The target was a peptidyl-prolyl cis-trans isomerase from Cellvibrionales.

Target sequence: MVICQNSAVSFQYTLTDEKGKEIGSSPEDHPLEYIHGLGKIIPGLERALEGKKVGDEVLVTVEPKDAYGEKFDHLINEVPRANFGENEKDLKVGRRFQANTDKGTVTVDIIALTDETVTVDGNHPLAGKTLTFDVKILEVREATKEEIESCSEEEDIKTKH

Starting minibinder sequence: GSESEAEYNLFNKYGRRQIFFIERMLEAFEELYEEYRRKAEETGGKDERIENMLKFLESMIEGAKLALEELRRRQ

The predicted pose of the binder on its target:
Amino acid sequence: MVICQNSAVSFQYTLTDEKGKEIGSSPEDHPLEYIHGLGKIIPGLERALEGKKVGDEVLVTVEPKDAYGEKFDHLINEVPRANFGENEKDLKVGRRFQANTDKGTVTVDIIALTDETVTVDGNHPLAGKTLTFDVKILEVREATKEEIESCSEEEDIKTKH
Amino acid sequence: GSESEAEYNLFNKYGRRQIFFIERMLEAFEELYEEYRRKAEETGGKDERIENMLKFLESMIEGAKLALEELRRRQ
């Protein structure tokens, strides 16, 4: 069976940046799953997996427009150090802070520090990066109606807003 | 929610496109803004940390709206 619309796909991956630095990988005993053709994974990867089958290894490089896009400068802002209160001791460049709300979790990265200010970046961590995926296809099957409806409901909810 | 190592796993995020990430971020910042606005009313606008947080949230909200406008224009 080949990967096509509504395929339930299980795969493992290694992700590297333009310089070949490993950003992350799936654990060997925890393959990742998605339903193909529903726009649930980044477009460059989804296109590369079309027509592949179990046992295939796929090496694909995706530019930002087909992955997580470019960074927006206006999502980079400063806040006084004093606003972090007791968390001020934990301030380091590269540190992430999360805020939990009823509508979800927001994460910002610290990208610069002075004695007076903290510069935070609200962009996706992989924004602006060209990414290389080394993918190993482990399983391909038809998704069930229930699986498709669950994923489609999430997408439909966002579209209705 | 932990402050550490919430890595952006490709599939825990469903490999979501940038526009959805920014839409979720905007909604969260708007909710936080309303929370801090109420705190500011309760303190009469005299708590400097609350006022600074409102300024930060305004900047992030404006930035997110501009980003969404740009992404929608590219469609």
């Amino acid at each position: 069976m080949v990967i096509c619309q509504n395929s339930a796909v299980s795969f493992q991956y290694t992700l590297t940046d333009e310089k070949g630095k490993e950003i992350g990988s799936s654990p060997e005993d925890h393959p990742l799953e998605y339903i193909h053709g529903l726009g649930k994974i980044i477009p460059g990867l989804e296109r590369a997996l079309e027509g592949k089958k179990v046992g295939d290894e796929v090496l694909v490089t995706v530019e930002p427009k087909d992955a997580y896009g470019e960074k927006f400068d206006h999502l980079i802002n400063e806040v006084p150090r004093a606003n972090f209160g007791e968390n001020e001791k934990d301030l380091k460049v590269g540190r992430r802070f999360q805020a939990n709300t009823d509508k979800g979790t927001v994460t910002v990265d610290i990208i610069a520090l002075t004695d007076e200010t903290v510069t935070v970046d609200g962009n996706h961590p992989l924004a602006g990066k060209t990414l290389t995926f080394d993918v190993k296809i482990l399983e391909v099957r038809e998704a069930t109606k229930e699986e498709i409806e669950s994923c489609s409901e999430e997408e439909d909810i966002k579209t209705k807003h | 929610g932990s402050e550490s190592e919430a890595e952006y796993n490709l599939f825990n995020k469903y490999g979501r496109r940038q526009i959805f990430f920014i839409e979720r971020m905007l909604e969260a910042f708007e909710e936080l803004y309303e929370e801090y606005r109420r705190k500011a009313e309760e303190t009469g606008g005299k708590d400097e940390r609350i006022e600074n947080m409102l300024k930060f949230l305004e900047s992030m909200i404006e930035g997110a709206k501009l980003a969404l406008e740009e992404l929608r224009r590219r469609q």

All structures and binding outcomes described here came from computational prediction, and none was measured experimentally.

## Round 1

The replacement R17→L, in the binder's N-terminal loop, was predicted to diminish binding. The arginine had made no consistent contact, whereas the leucine lay against target Y68. However, the binder shifted, and its I22 and M25 lost contact with target F72 and V106, respectively. Those losses may have outweighed the new contacts, and the starting design remained the current lead.

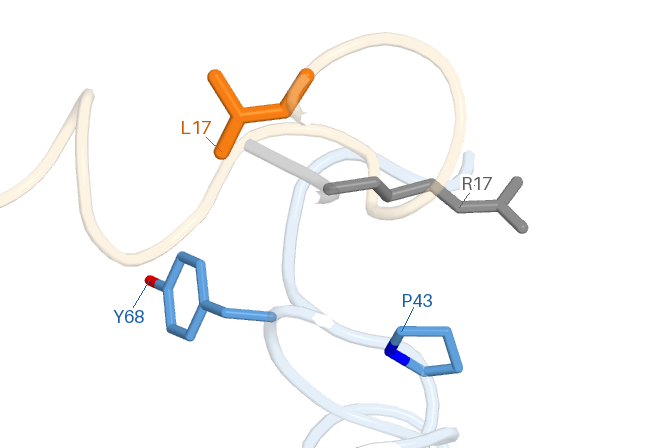
Binder R17→L near target P43 and Y68, with the old side chain in gray, the new one in orange and target residues in blue. In every panel, a dashed line is a polar contact in that particular model; the description keeps to bonds found in a majority of the models.

## Round 2

With L10→R in the loop, Q18→I in helix 1 and N52→Q in helix 2, predicted binding was weaker. Binder Q18 had hydrogen-bonded to the target's E70 backbone and touched F72. Isoleucine, whose side chain cannot form such a bond, met target H124 instead as the binder moved. Binder Q52 kept the contact with target P80 but not the hydrogen bond to N83, and position 10 stayed unengaged. The lost polar contacts were a plausible cause, though no replacement was tested separately.

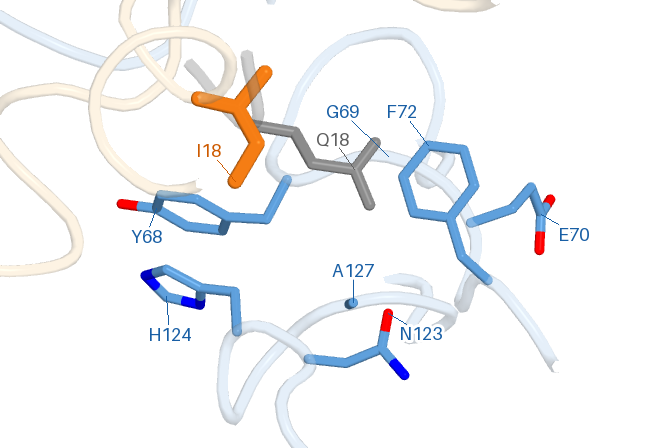
Binder Q18→I among target Y68, E70, F72 and H124.

## Round 3

Near the binder's N terminus, S2→F was predicted to boost binding. Serine had formed no lasting contact, but the phenylalanine ring settled against target F97, Q98, A99 and V108, and binder E3 gained a backbone-to-backbone hydrogen bond with target Q98. Covering this largely nonpolar patch probably helped anchor the end of the chain. The variant became the current lead.

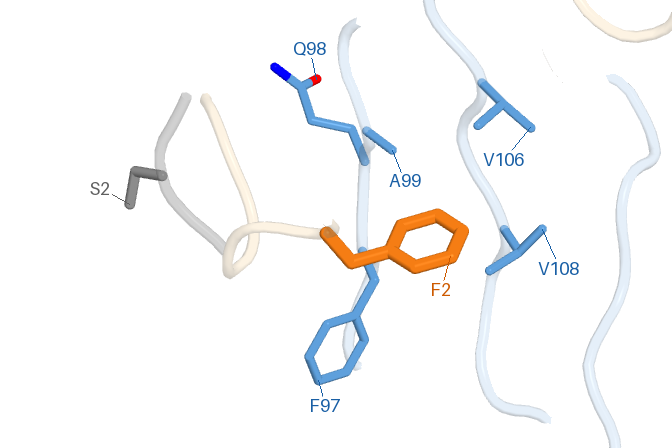
Binder S2→F beside target F97, Q98, A99 and V108, with the old binder overlaid on the new pose.

## Round 4

A6→K and Y14→F in the loop, together with F21→L in helix 1, gave a predicted loss. Binder position 6 gave up its contact with target Q98 and only grazed R96, while F14 found target Y68. Binder L21 retained target H124 but not N123. The binder also moved, separating its I22 from target F72 and L75 and breaking the hydrogen bond from its R16 to the target's G39 backbone. A poorer seating of helix 1 may have been responsible, and the set was not kept.

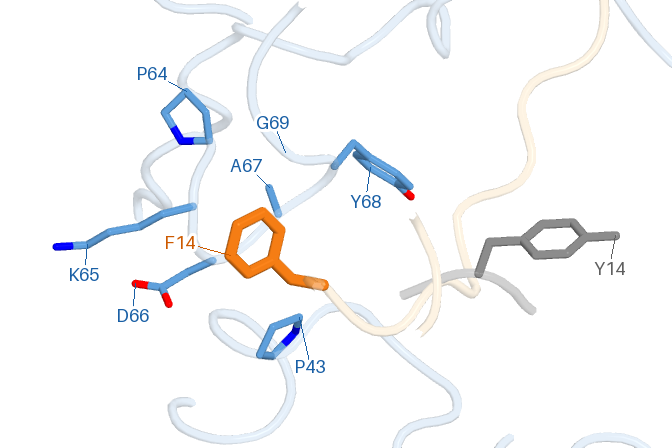
Binder Y14→F near target P43 and Y68, with the old binder overlaid on the new pose.

## Round 5

R17→W in the loop was predicted to destabilize the complex severely. In the current lead, binder R17 formed a salt bridge with target E155. Tryptophan exchanged this for nonpolar contact with target I41 and I42, but the binder shifted, its F2 left target A99 and V108, and its E3 lost the bond to Q98. As with leucine, a hydrophobic residue here seemed to gain local contact at the expense of the overall fit. Arginine was retained.

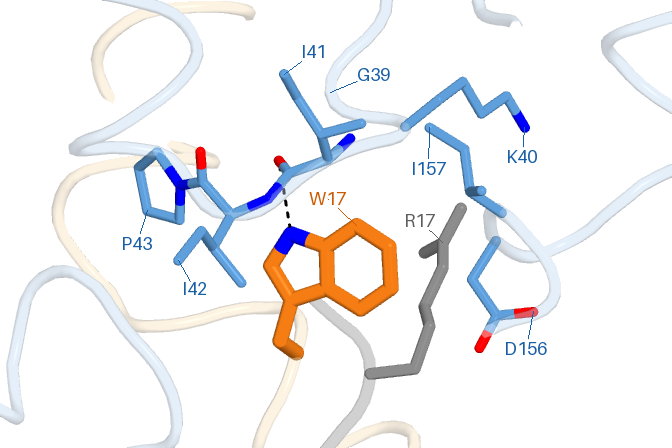
Binder R17→W next to target G39, I41, I42 and P43.

## Round 6

Combining E5→D in the loop with L66→I and L71→F in helix 2 produced a large predicted loss. Binder D5 gained a salt bridge with target R95, and I66 still touched target H74. However, F71 did not maintain the leucine's contact with target F72, and the links from binder R16 to target G39 and from binder I22 to target L75 disappeared. The new charge pair apparently could not compensate, and all three replacements were dropped.

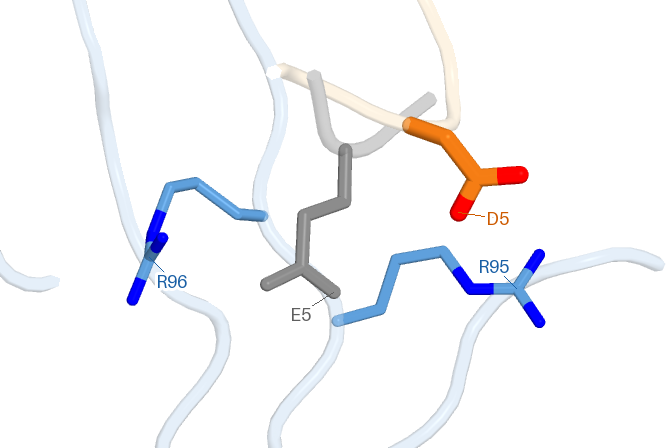
Binder E5→D near target R95 and R96.

## Round 7

L32→M in helix 1 left predicted binding essentially unchanged. Methionine preserved the leucine's contact with target T101 and also reached A99. The site appeared to accept either of these similarly sized nonpolar side chains, and the current lead kept leucine.

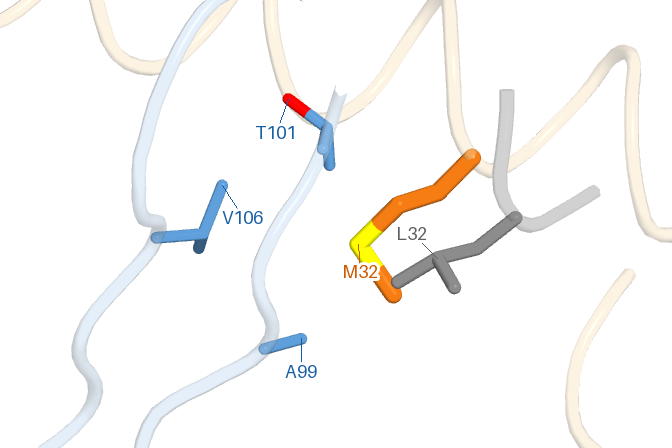
Binder L32→M facing target A99, T101 and V106.

## Round 8

The loop replacements E3→W and F11→Q, with F20→Y in helix 1, were predicted to impair binding. Binder F11 had nestled among the target's F11, Y13, L32, I41, L45 and F133, whereas the polar glutamine only brushed Y13, S25 and P27. Binder W3 traded the backbone bond with target Q98 for one with N87 and touched F84 and A99, and Y20 reached target E155. The binder shifted as well. Vacating the hydrophobic pocket was a likely cost, although it was not isolated, and the current lead stood.

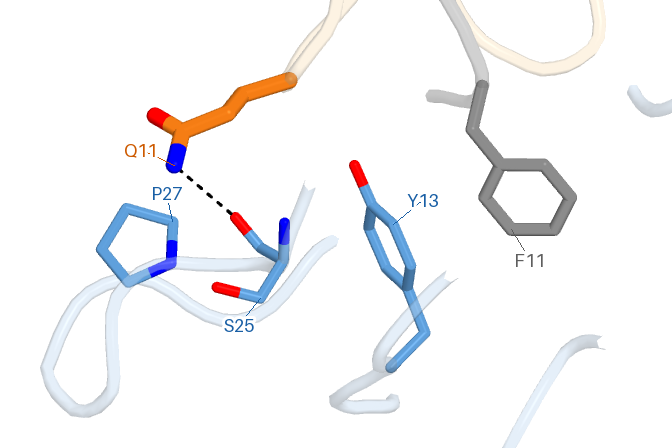
Binder F11→Q near target Y13, S25 and P27, with the old binder overlaid on the new pose.

## Round 9

Predicted binding was much weaker after F20→L, F21→I and I22→A in helix 1. No reliable binding arrangement emerged, so new contacts could not be assigned. Binder F20 had been unengaged, but F21 had rested on target N123 and H124, and I22 on target F72 and L75. Shrinking both of these side chains may have removed too much of the helix's binding surface. The variant was discarded.

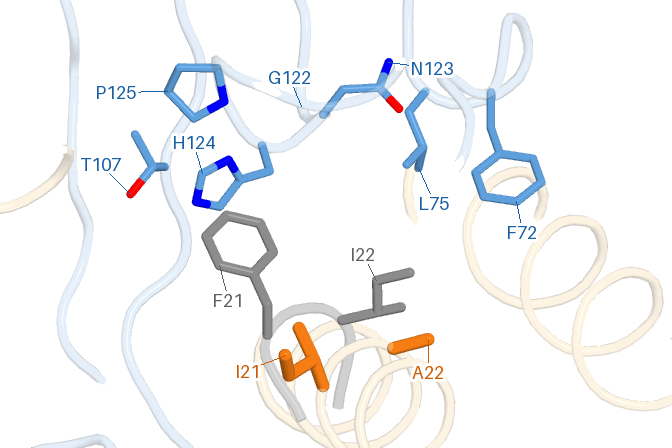
Binder F21→I and I22→A with target F72, L75, N123 and H124.

## Round 10

R16→V in the loop, with F20→R and A28→S in helix 1, made no appreciable difference to predicted binding. Binder V16 lacked the arginine's hydrogen bond to target G39, R20 only skimmed target E155, and S28 kept target V106 but not T101. Meanwhile, binder Y14 gained contact with target H124 and P125. The changes may have offset one another, and none was carried forward.

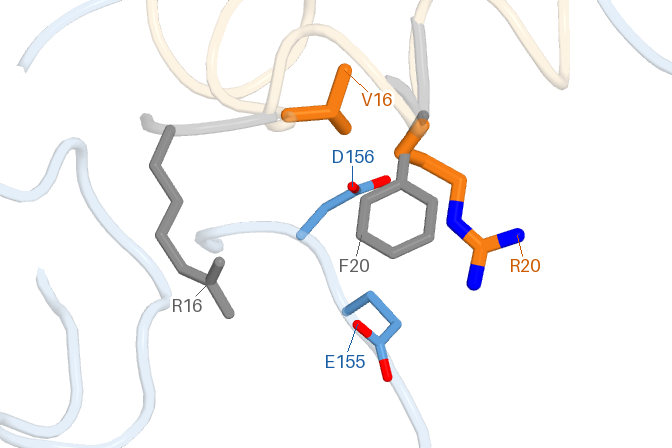
Binder R16→V and F20→R near target E155 and D156, with the old binder overlaid on the new pose.

## Round 11

Predicted binding stayed about level with F21→Y in helix 1. Tyrosine kept the ring against target N123 and H124 and also touched P125, while binder R16 lost its hydrogen bond to target G39. The added hydroxyl seemed to be tolerated without a net benefit, so the current lead was unchanged.

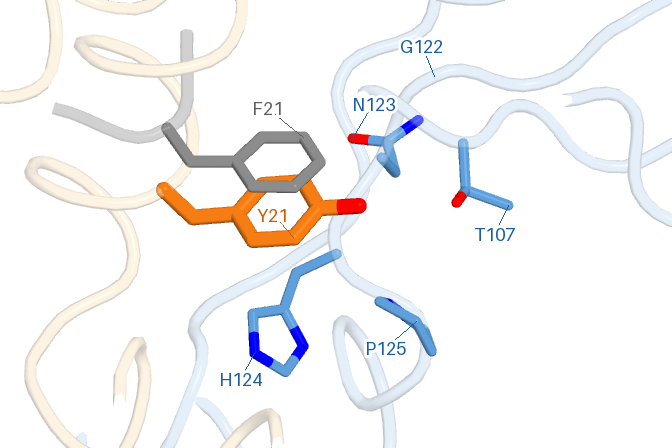
Binder F21→Y against target N123, H124 and P125.

## Round 12

F11→W in the loop was predicted to diminish binding. Of the target pocket that had surrounded the phenylalanine, tryptophan reached only L32 and I41. Binder F2 also lost target A99 and V108, and binder E3 lost its bond to target Q98. Taken with the glutamine variant, this suggested that the pocket favored a nonpolar ring of phenylalanine's size. Binder F11 was retained.

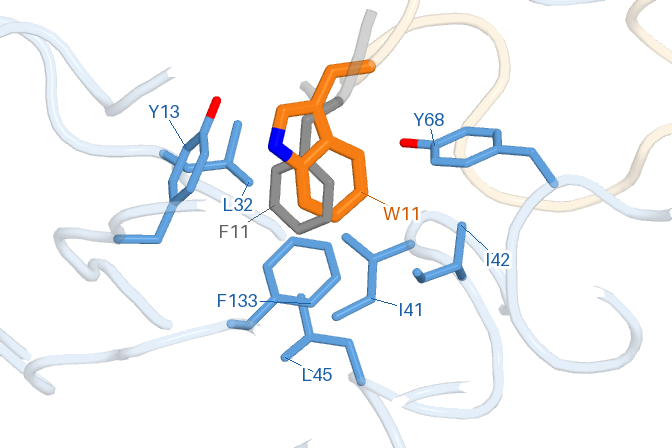
Binder F11→W near target Y13, L32, I41, L45 and F133.

## Round 13

E3→A and Y14→F in the loop, plus L71→M in helix 2, were predicted to impair binding greatly. Binder A3 lacked the backbone bond to target Q98, while M71 still touched target F72. Binder F14 entered the pocket that binder F11 had filled in the current lead and made a backbone hydrogen bond with target Y68, whereas the tyrosine had been only marginally engaged. Binder R16 and I22 lost target G39 and L75, respectively. Rearrangement of the loop may have been costly, but the contacts did not clearly explain so large a loss. The set was rejected.

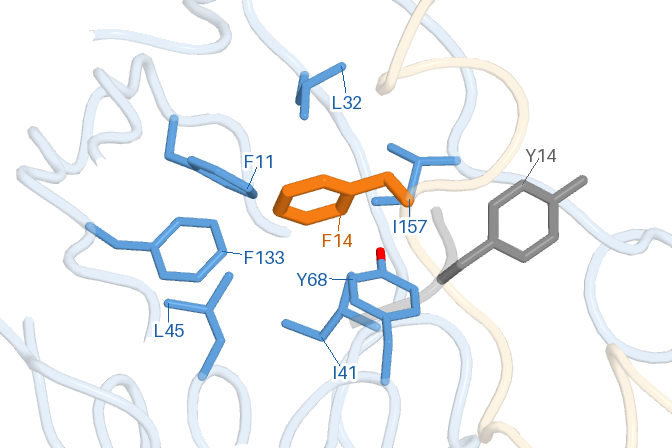
Binder Y14→F among target F11, L32, I41, L45, Y68 and F133, with the old binder overlaid on the new pose.

## Round 14

A large predicted loss followed A6→H and R16→Q in the loop and L71→Y in helix 2. Binder H6 held target Q98 only loosely, Q16 lost the bond to target G39, and Y71 stayed on target F72. Elsewhere, binder A28, E31 and R49 lost contacts with target V106, T101 and N83, respectively. The G39 bond had also disappeared in neutral rounds, so the wider loosening seemed a better explanation. None of these replacements was kept.

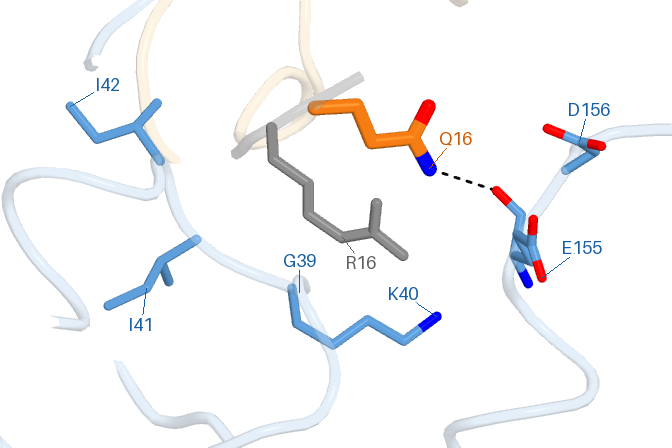
Binder R16→Q near target G39, E155 and D156.

## Round 15

In helix 2, G63→T was predicted to destabilize the complex sharply. The glycine backbone had hydrogen-bonded to target H74, and with threonine no dependable pose was obtained. Glycine lets a helix approach a surface very closely, so a branched side chain probably crowded the target here. The current lead kept G63.

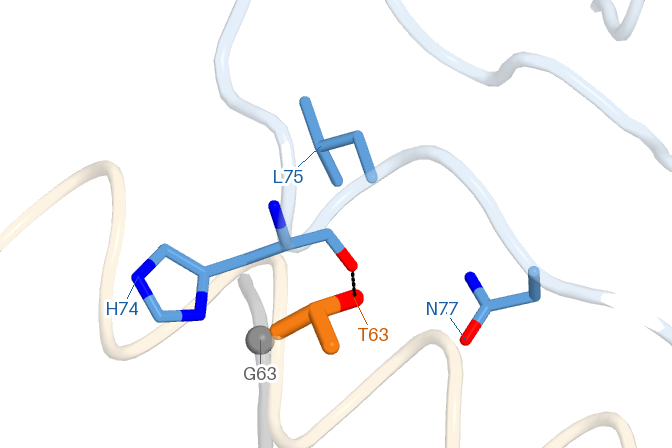
Binder G63→T beside target H74, L75 and N77.

## Round 16

The loop replacement L10→P was predicted to improve binding. Leucine had touched target L126, and proline added L15 and Y68. The N terminus also rearranged: binder G1 took over the backbone bond to target Q98 from E3, and binder F2 moved from target A99 and V108 to N87 and D90. Proline restricts the backbone and may have favored a loop shape that suited this surface. This variant became the current lead.

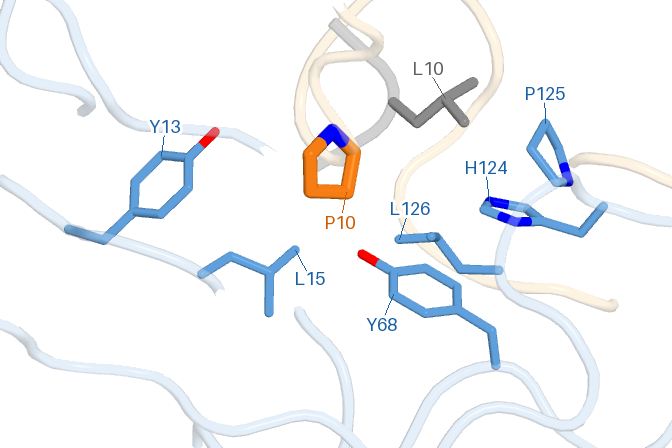
Binder L10→P near target L15, Y68 and L126.

## Round 17

F21→Y, R24→Y and F29→Y, all in helix 1, gave a predicted gain. Binder Y21 and Y29 kept the phenylalanines' contacts, with target N123, H124 and P125 and with target V106, respectively. Binder R24 had hydrogen-bonded to the target's K103 backbone, whereas Y24 lay against G104 and bonded to the T105 backbone. Binder M25 lost target L75 and G122, and binder E31 lost a hydrogen bond to target T101. A ring lying flat over the target glycine was a plausible benefit, but only F21→Y had been tried alone, with no net effect in an earlier lead. All three were carried into the current lead.

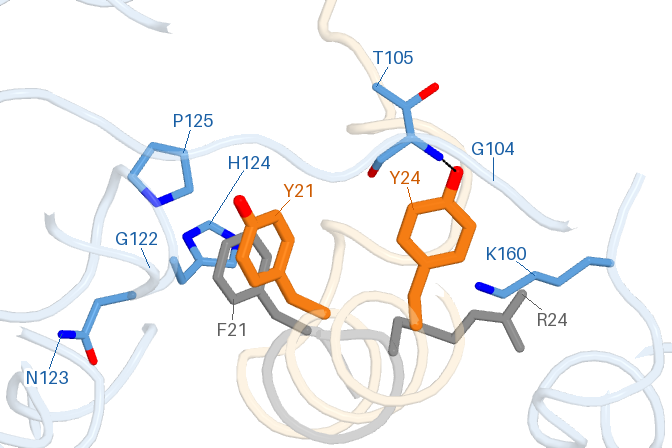
Binder F21→Y and R24→Y with target G104, T105, N123, H124 and P125.

## Round 18

With N12→R in the loop, predicted binding was far weaker. Asparagine had made no persistent contact, and arginine only grazed target H30 and L32. Binder G15 lost its backbone bond to target H124 and binder R17 left target I42, although binder Y14 and Y24 gained contacts with target H124 and H161, respectively. The asparagine may have supported the loop's shape without touching the target, and it was retained.

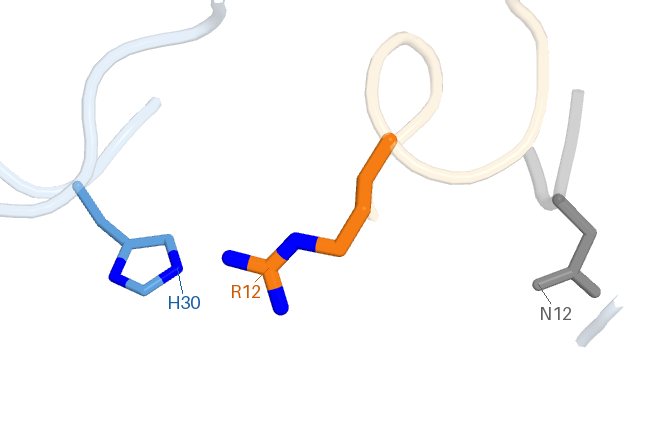
Binder N12→R near target H30, with the old binder overlaid on the new pose.

## Final design and the target's preferences

The best design was the lead from round 17, carrying S2→F, L10→P, F21→Y, R24→Y and F29→Y. Its predicted binding was much stronger than that of the starting design, and its interface was modelled with confidence.

Final sequence: GFESEAEYNPFNKYGRRQIFYIEYMLEAYEELYEEYRRKAEETGGKDERIENMLKFLESMIEGAKLALEELRRRQ

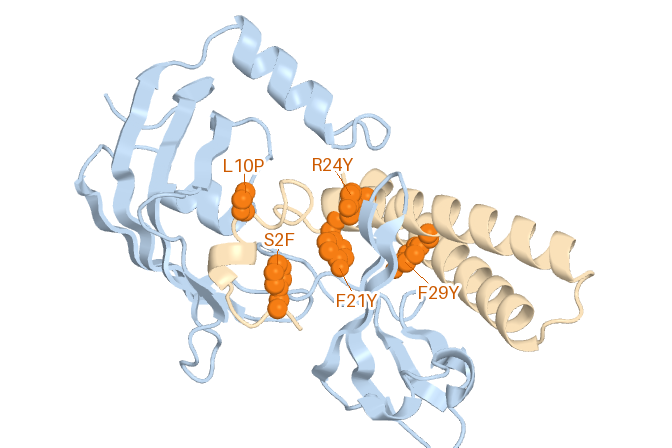
The final complex, with the target in pale blue, the binder in pale orange and side chains that differ from the start as orange spheres.

The predictions favored nonpolar and aromatic side chains along both binder helices. In helix 1, an aromatic ring at position 21 covered target N123 to P125, I22 met F72 and L75, and Y24 lay over G104. Binder M25, A28, Y29 and L32 gathered around target V106, with methionine also tolerated at position 32. In helix 2, binder F56 and M60 covered the area around target N77, while A67, E70 and L71 met target F72. Every variant that replaced binder L71 was predicted to be much weaker, though always alongside other replacements.

The favored polar contacts ran from binder R17 to the target's G39 backbone, from binder Q18 to the Y68 and E70 backbone, and from binder N52 to N83. In the loop, the predictions preferred phenylalanine at positions 2 and 11, proline at 10 and asparagine at 12. None of these made a consistent contact in the final model, so their exact roles remained uncertain.

The predictions disfavored hydrophobic replacement of binder R17, tryptophan at position 11, arginine at 12, threonine in place of G63, and a set of replacements that shrank positions 20 to 22. New local contacts generally brought no predicted benefit when they came with a shift of the whole binder.